Nanobody substitutions against a DUF2147 domain-containing protein

The target is a DUF2147 domain-containing protein from Pseudomonadota.

Target sequence: MKISLKSISVGVALSTLSVAAMAADPIVGTWQTYEDNQPKAQVQISQTGSTFTGKIVAGNTEKAKSFVGKTVLTGVKAQGNGKYAGKAKDPRWGFGLGANISVSGSTLTLSVPVKGSQTWKKIK

Starting nanobody, numbered sequentially: QVQLVESGGGLVQPGGSLRLSCAASGFTFSDYLMTWVRQAPGKGPEWIATIDDEEHIAYADSTKGRFTISRDNAKNTLYLQMTSLKPEDTALYYCARARFLVIDDDPFKYRGPGTQVTVSS

Here is the predicted structure of the unmutated complex.
């Protein structure tokens, strides 16, 4: 990763350092969840090393707001070609299951075992 | 129509064992997450264990090591083997067809009437 920067941010860091803008992994960002076609929560997916974590950062309902700060995706790792695997956790009950995630453009599809899939939309 | 009917509850001494069953109909049982939930008098519902369609299992900490969830897809039946029972396990036990990662709704809204387990010293 490289950035070309004049020392704008700091008197010393006028830089001659080259900075390449790196495209963030497509899964990184804030995603709107839906249940029965109704917006419910916003999940921020962030990266630490090779692992992605998803946390609720906003709710469209009072119940969803009560879960702000809860982790709903853990141990998520890229598998290539816009696919990821990890664990999805229920924010109320704490039970977690293996989940597969597919990202295409601004659409995230989260699949847990048969018949348990959701589609999220990127909002930031 | 989704139907779930629990059985196998009863009165048992501390340290005892029970096996709960849940007969399922009205849906393709093998395709769904199945869950045991319990509710003690005056308390909210408590998740016990979940088994998915590929038999991956998760347990609540309170019952881990004492309870075993299983399913028989040929008989459309969910089981909970309970051992080392304690008075704190006294509750109405429900079988549920679970919805996963629902934030605003009850993940266990498709459930049976429950079977009573009473552990009395």
């Amino acid at each position: 990763m490289k950035i070309s920067l004049k020392s704008i941010s700091v008197g010393v860091a006028l830089s001659t350092l080259s900075v390449a803008a790196m495209a963030a992994d497509p899964i990184v960002g804030t995603w709107q969840t839906y249940e029965d076609n109704q917006p419910k929560a916003q999940v921020q997916i962030s990266q630490t090393g090779s692992t992605f974590t998803g946390k609720i950062v906003a709710g469209n309902t009072e119940k969803a707001k009560s879960f702000v700060g809860k982790t709903v995706l853990t141990g998520v790792k890229a598998q290539g070609n816009g696919k990821y695997a990890g664990k999805a956790k229920d924010p109320r009950w704490g039970f977690g299951l293996g989940a597969n995630i597919s990202v295409s453009g601004s659409t995230l599809t989260l699949s847990v075992p048969v018949k348990g899939s959701q589609t999220w939309k990127k909002i930031k | 129509q989704v139907q779930l009917v629990e059985s196998g509850g009863g009165l048992v001494q501390p340290g005892g064992s029970l096996r709960l069953s849940c007969a399922a109909s009205g849906f393709t049982f093998s395709d769904y997450l199945m869950t045991w939930v319990r509710q003690a008098p005056g308390k909210g519902p408590e998740w016990i264990a979940t088994i998915d369609d590929e038999e991956h299992i998760a347990y609540a900490d309170s019952t881990k090591g004492r309870f075993t969830i299983s399913r028989d897809n040929a008989k459309n039946t969910l089981y909970l083997q309970m051992t080392s029972l304690k008075p704190e396990d006294t509750a109405l036990y429900y079988c549920a067809r679970a919805r996963f990662l629902v934030i605003d709704d009850d993940p266990f809204k498709y459930r049976g009437p429950g079977t009573q387990v009473t552990v009395s010293s």

All structures and effects on binding are computed predictions, not measurements.

The first variant changes Asp31 to Phe in the binder's CDR1, where the aspartate grazes target Val114 and Lys115. Predicted affinity is about the same, so the starting design remains the incumbent. The ring finds no lasting partner, although binder Asp106 and Pro107 gain contacts elsewhere.

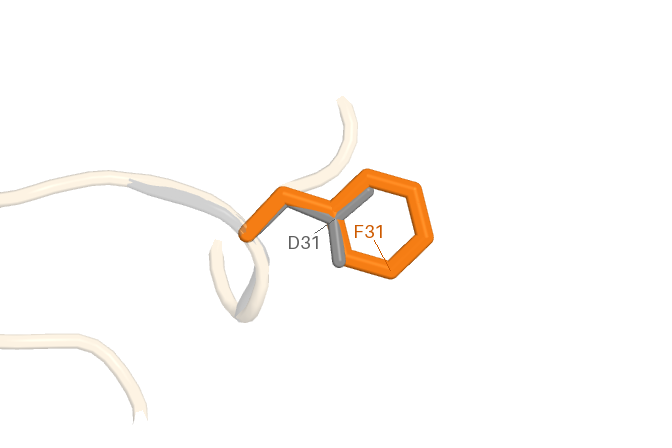
Asp31 to Phe, with the old binder overlaid on the new pose, old side chain gray and new orange; target residues, otherwise blue, are too distant to draw. Throughout, dashed lines are the polar contacts of just the one model drawn; a bond that most other predictions lack is treated as absent in the text.

Val102 to Ile enlarges a CDR3 residue that brushes target Glu35 and Asp90. Affinity is expected to stay level, and the substitution is set aside. Isoleucine rests against Glu35 and forms a backbone hydrogen bond to target Arg92, apparently to little effect.

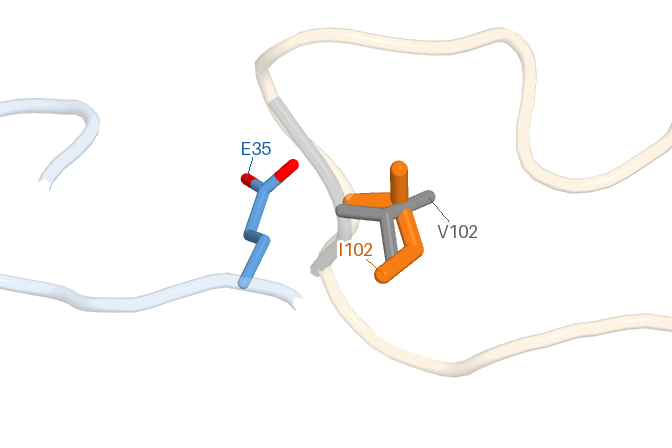
Val102 to Ile, beside target Glu35.

Ile103 to Leu alters the next CDR3 residue, which lies against target Ala64 and Phe67 and makes backbone hydrogen bonds to Glu35 and Arg92. The variant is predicted to bind about as well, and the incumbent stays. Leucine keeps the Glu35 bond and touches target Glu35, Phe67 and Pro91, suggesting that a similar hydrophobic shape serves equally.

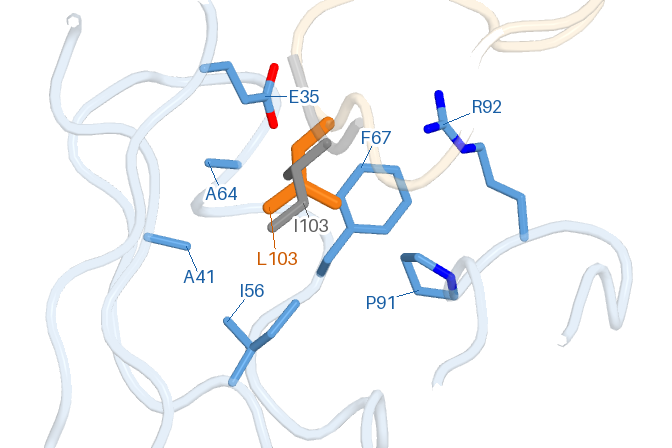
Ile103 to Leu, among target Glu35, Ala64, Phe67 and Pro91.

Glu54 to Ser in CDR2 is paired with Val102 to Arg. The glutamate has no stable target contact, and the valine only skims target Glu35 and Asp90. The pair is expected to enhance affinity and becomes the incumbent. Ser54 stays clear, while Arg102 leans on Glu35 and bonds through its backbone to target Arg92. Isoleucine made those contacts without benefit, so the gain may instead reflect a less negative binder facing target Glu35 and Asp36. Neither substitution can be credited alone.

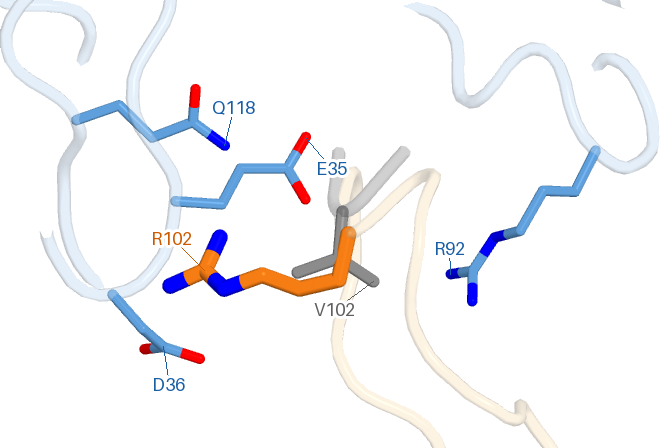
Val102 to Arg, near target Glu35, Asp36, Arg92 and Gln118.

Ile103 to Gln puts an amide where the incumbent's isoleucine meets target Lys40, Ala64, Phe67 and Pro91. This variant is predicted to bind far worse and is dropped. It has no reliable pose, but a polar group is probably a poor match for this largely nonpolar patch.

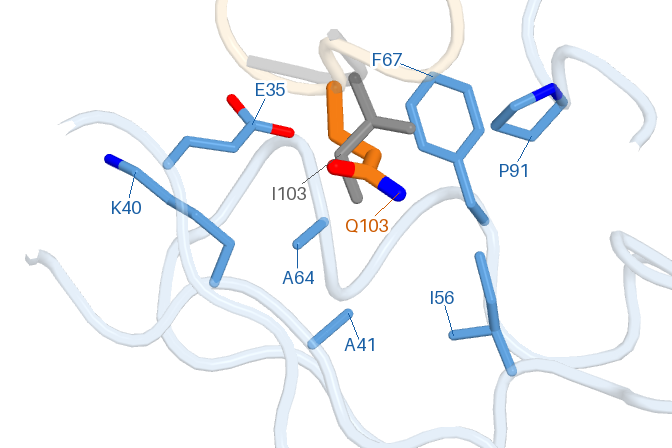
Ile103 to Gln, among target Lys40, Ala64, Phe67 and Pro91.

Ile103 to Lys offers the same patch a long, positively charged side chain. A large drop in affinity is expected, and isoleucine stays. The binder cannot be placed with confidence; the cost of stripping water from a charge is a plausible cause.

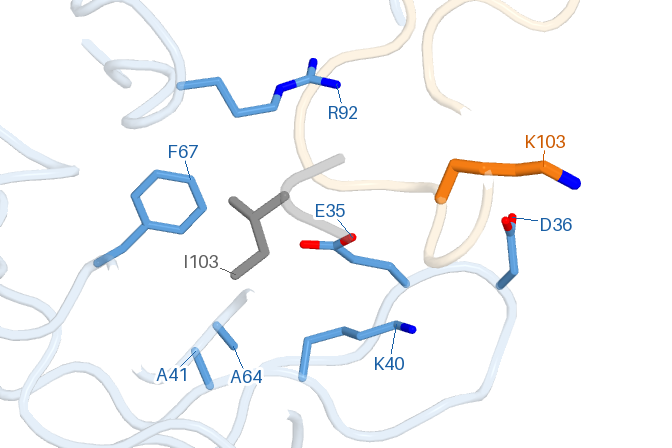
Ile103 to Lys, overlaid on the incumbent's pose near target Glu35, Ala64 and Phe67.

Phe100 to Thr and Leu101 to Lys come together in CDR3. The phenylalanine nestles among target Ala88, Lys89, Asp90, Phe95, Leu97, Val112 and Lys115, while the leucine makes backbone hydrogen bonds to Asp90 and Gln118. The pair is expected to reduce affinity sharply and is discarded. No dependable pose emerges. Losing the ring's broad packing, adding a charge, or both could be responsible.

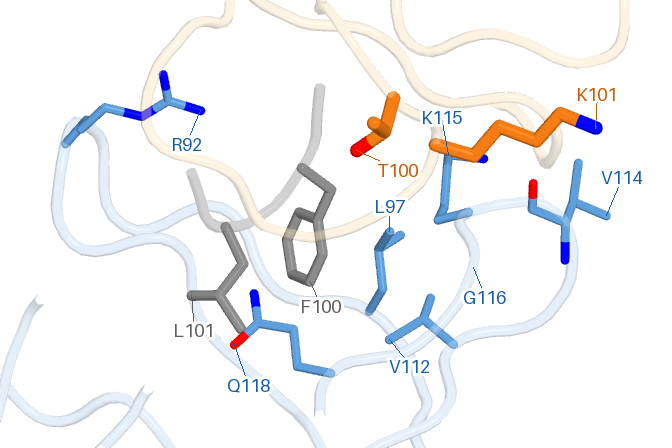
Phe100 to Thr and Leu101 to Lys, overlaid on the incumbent's pose near target Leu97, Val112 and Gln118.

Arg102 to Asn with Ile103 to Ala shortens the side chains that cover target Glu35 and the Phe67 patch. Predicted binding is far worse, so neither is kept. The pose is too uncertain to interpret. Alanine may leave the patch underfilled, though its effect cannot be separated from the loss of arginine.

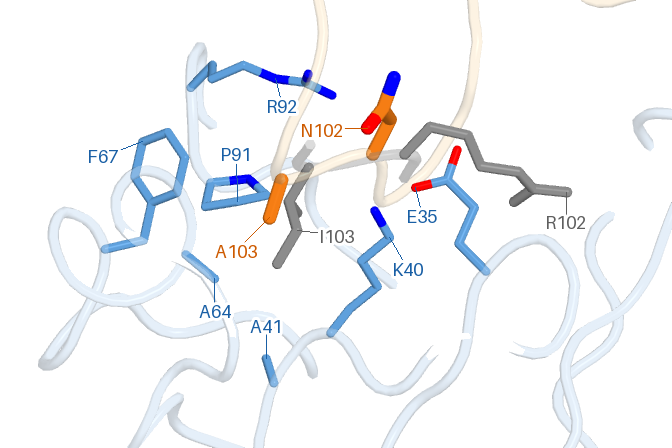
Arg102 to Asn and Ile103 to Ala, near target Glu35, Phe67 and Pro91.

Asp52 to Leu replaces a CDR2 carboxylate lying against target Phe95 and Leu97. The variant is predicted to bind far better and becomes the incumbent. Leucine touches target Leu97 and Val114, binder His56 also reaches Leu97, and binder Asp31 and Tyr32 engage target Lys115. A hydrocarbon side chain likely suits this greasy surface because it avoids burying a charge.

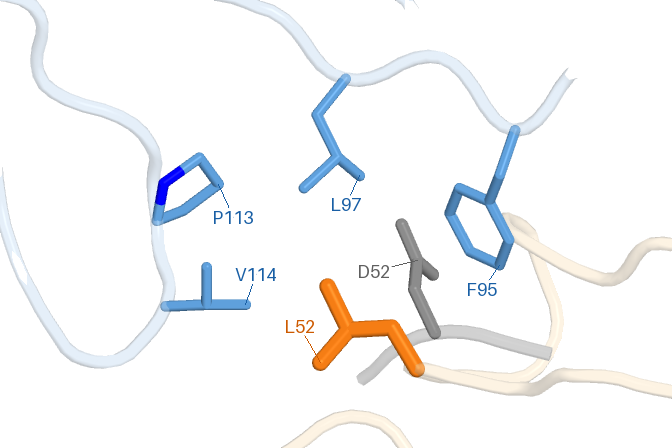
Asp52 to Leu, beside target Phe95, Leu97, Pro113 and Val114.

Leu33 to Ala trims a CDR1 residue that contacts target Trp93, Phe95 and Val114. Expected affinity hardly changes, and leucine is retained. Alanine reaches only Trp93, but binder Thr50 gains a hydrogen bond to that residue and binder Leu52 meets Phe95, which may compensate.

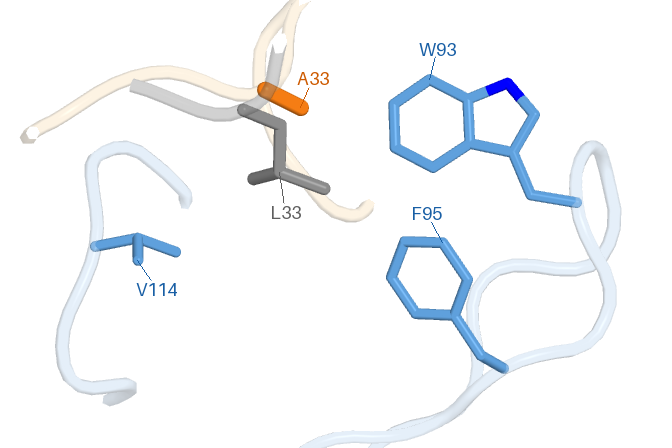
Leu33 to Ala, beside target Trp93, Phe95 and Val114.

Phe108 to Leu changes a CDR3 residue that by now has no persistent target contact. It is expected to enhance affinity and is carried forward. Leucine also stays off the target, while binder Leu33 loses target Val114 and binder Thr50 bonds to target Trp93. That bond appeared with Ala33 too, without a gain, so the contacts do not clearly explain this result.

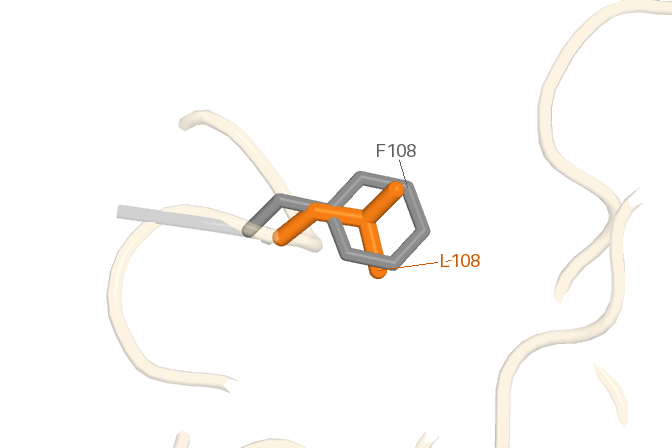
Phe108 to Leu, with no target residue near enough to draw.

His56 to Phe in CDR2 is combined with Leu101 to Gln. The histidine rests on target Phe95 and Leu97, and the leucine's backbone bonds to target Asp90 and Gln118. The combination is predicted to bind much worse and is dropped. Phe56 keeps the same partners, and Gln101 hydrogen bonds to target Val72, Lys89, Asp90 and Gln118, yet binder Leu33, Thr50 and Ala58 all lose target Trp93. The added polar bonds may not repay that loss or the burial of an amide; either substitution could be at fault.

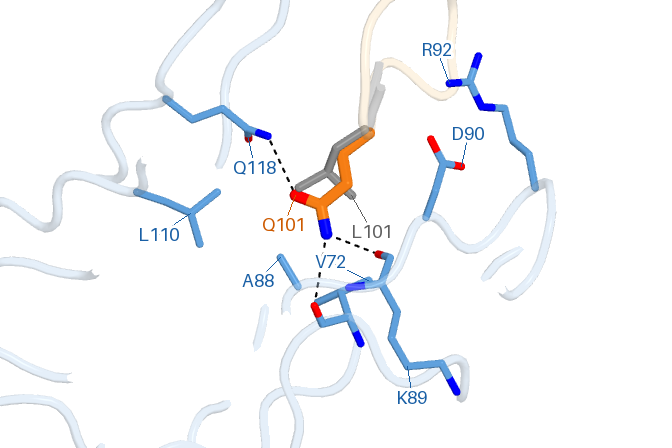
Leu101 to Gln, among target Val72, Lys89, Asp90 and Gln118.

Leu101 to Gly removes the side chain from that same backbone-bonded position. This is expected to reduce affinity, and the incumbent stands. Glycine keeps the bond to target Asp90 but loses the one to Gln118, perhaps because a more flexible loop holds its backbone less precisely.

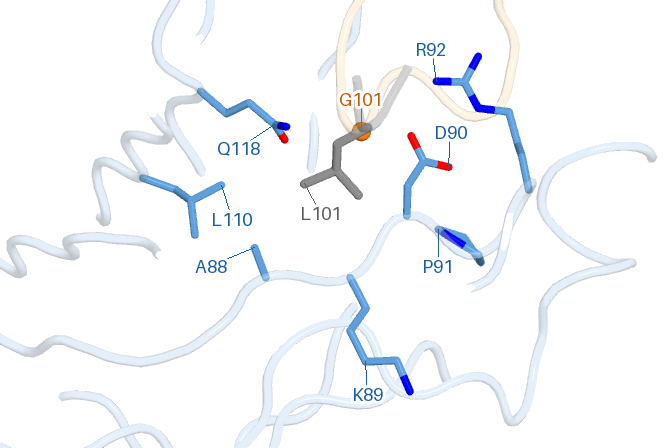
Leu101 to Gly, near target Asp90, Leu110 and Gln118.

Ile103 to Asp places an acid where isoleucine covers target Ala64, Phe67 and Pro91. Predicted affinity falls steeply, and the variant is rejected. Aspartate keeps the backbone bond to target Glu35 but trades the patch for Lys63. Binder Asp104 also loses its salt bridge to target Lys40 and sits near the like-charged Glu35. As with glutamine and lysine, polarity seems to be the problem.

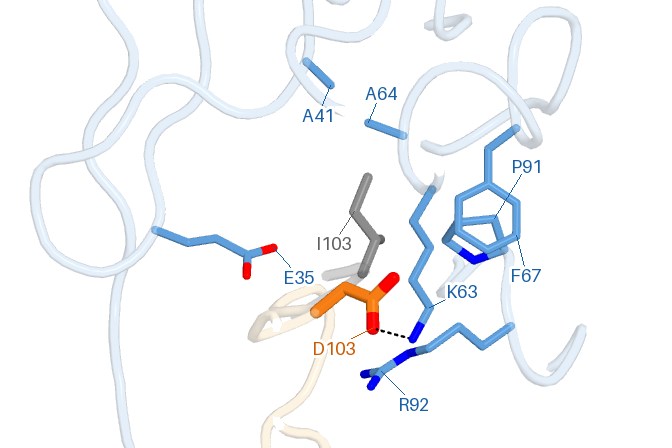
Ile103 to Asp, among target Glu35, Lys63, Ala64 and Phe67.

Ile57 to Trp and Ala58 to Trp add bulk to CDR2, where the isoleucine grazes target Phe95 and the alanine sits against Trp93 and Phe95. Together they are expected to reduce affinity greatly, and neither is adopted. Trp57 finds no stable partner, Trp58 lies on target Phe95 and Leu97, and binder Leu33 and Thr50 lose interactions with Trp93. The large rings probably disturb a close fit.

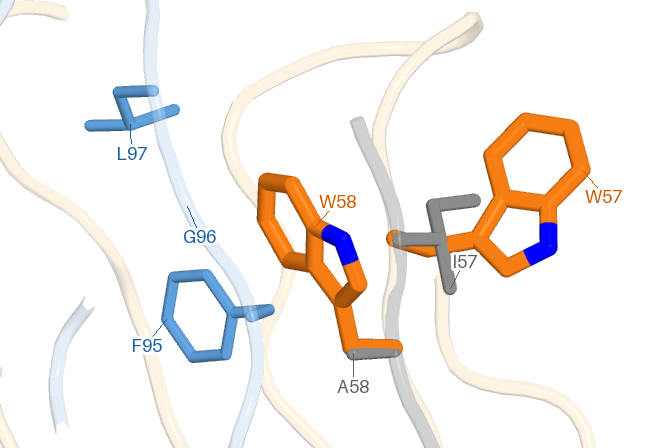
Ile57 to Trp and Ala58 to Trp, with the old binder overlaid on the new pose, near target Phe95, Gly96 and Leu97.

Ala98 to Gly and Arg102 to Lys alter CDR3 residues that touch target Trp93 and Glu35, respectively. The variant is predicted to bind worse and is not kept. Lysine preserves arginine's contacts, whereas glycine loses Trp93. Lost packing or a looser loop is plausible, but lysine may contribute too.

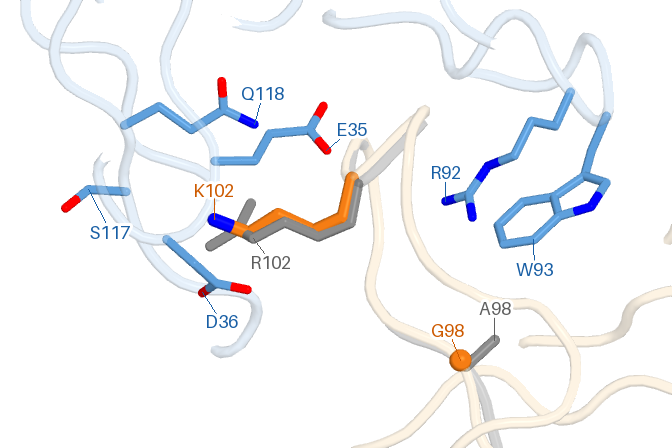
Ala98 to Gly and Arg102 to Lys, near target Glu35, Asp36, Arg92 and Trp93.

The best design carries Glu54 to Ser, Val102 to Arg, Asp52 to Leu and Phe108 to Leu, and is predicted to bind far better than the start, with a confidently modelled interface.

Final nanobody: QVQLVESGGGLVQPGGSLRLSCAASGFTFSDYLMTWVRQAPGKGPEWIATILDSEHIAYADSTKGRFTISRDNAKNTLYLQMTSLKPEDTALYYCARARFLRIDDDPLKYRGPGTQVTVSS

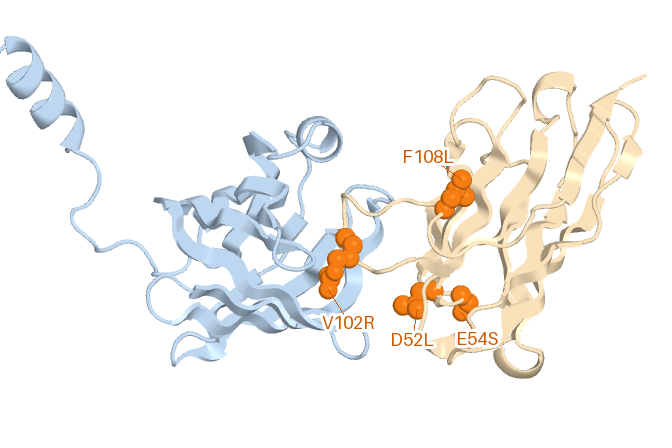
The final complex, with the target pale blue, the binder pale orange and substituted side chains as orange spheres.

The predictions favor a binder that covers target Trp93, Phe95 and Leu97 with close-fitting, mostly nonpolar side chains. Binder Leu33, Trp47, Thr50, Leu52, His56, Ala58, Ala98 and Phe100 do this, and leucine in place of aspartate at 52 is the clearest single gain. Position 33 tolerates alanine, and leucine is preferred to phenylalanine at 108 for unclear reasons.

They also favor a CDR3 whose backbone bonds to target Glu35, Asp90, Arg92 and Gln118, with binder Asp104 paired to target Lys40. Binder position 103 needs a hydrophobic side chain such as isoleucine or leucine, and 101 fares best as leucine. Polar or charged residues at 103 and glycine at 101 are to be avoided. On the weaker evidence of paired substitutions, the predictions also favor keeping Ser54, Ala98, Phe100 and Arg102, and avoiding polar residues at 101 and tryptophans at 57 and 58.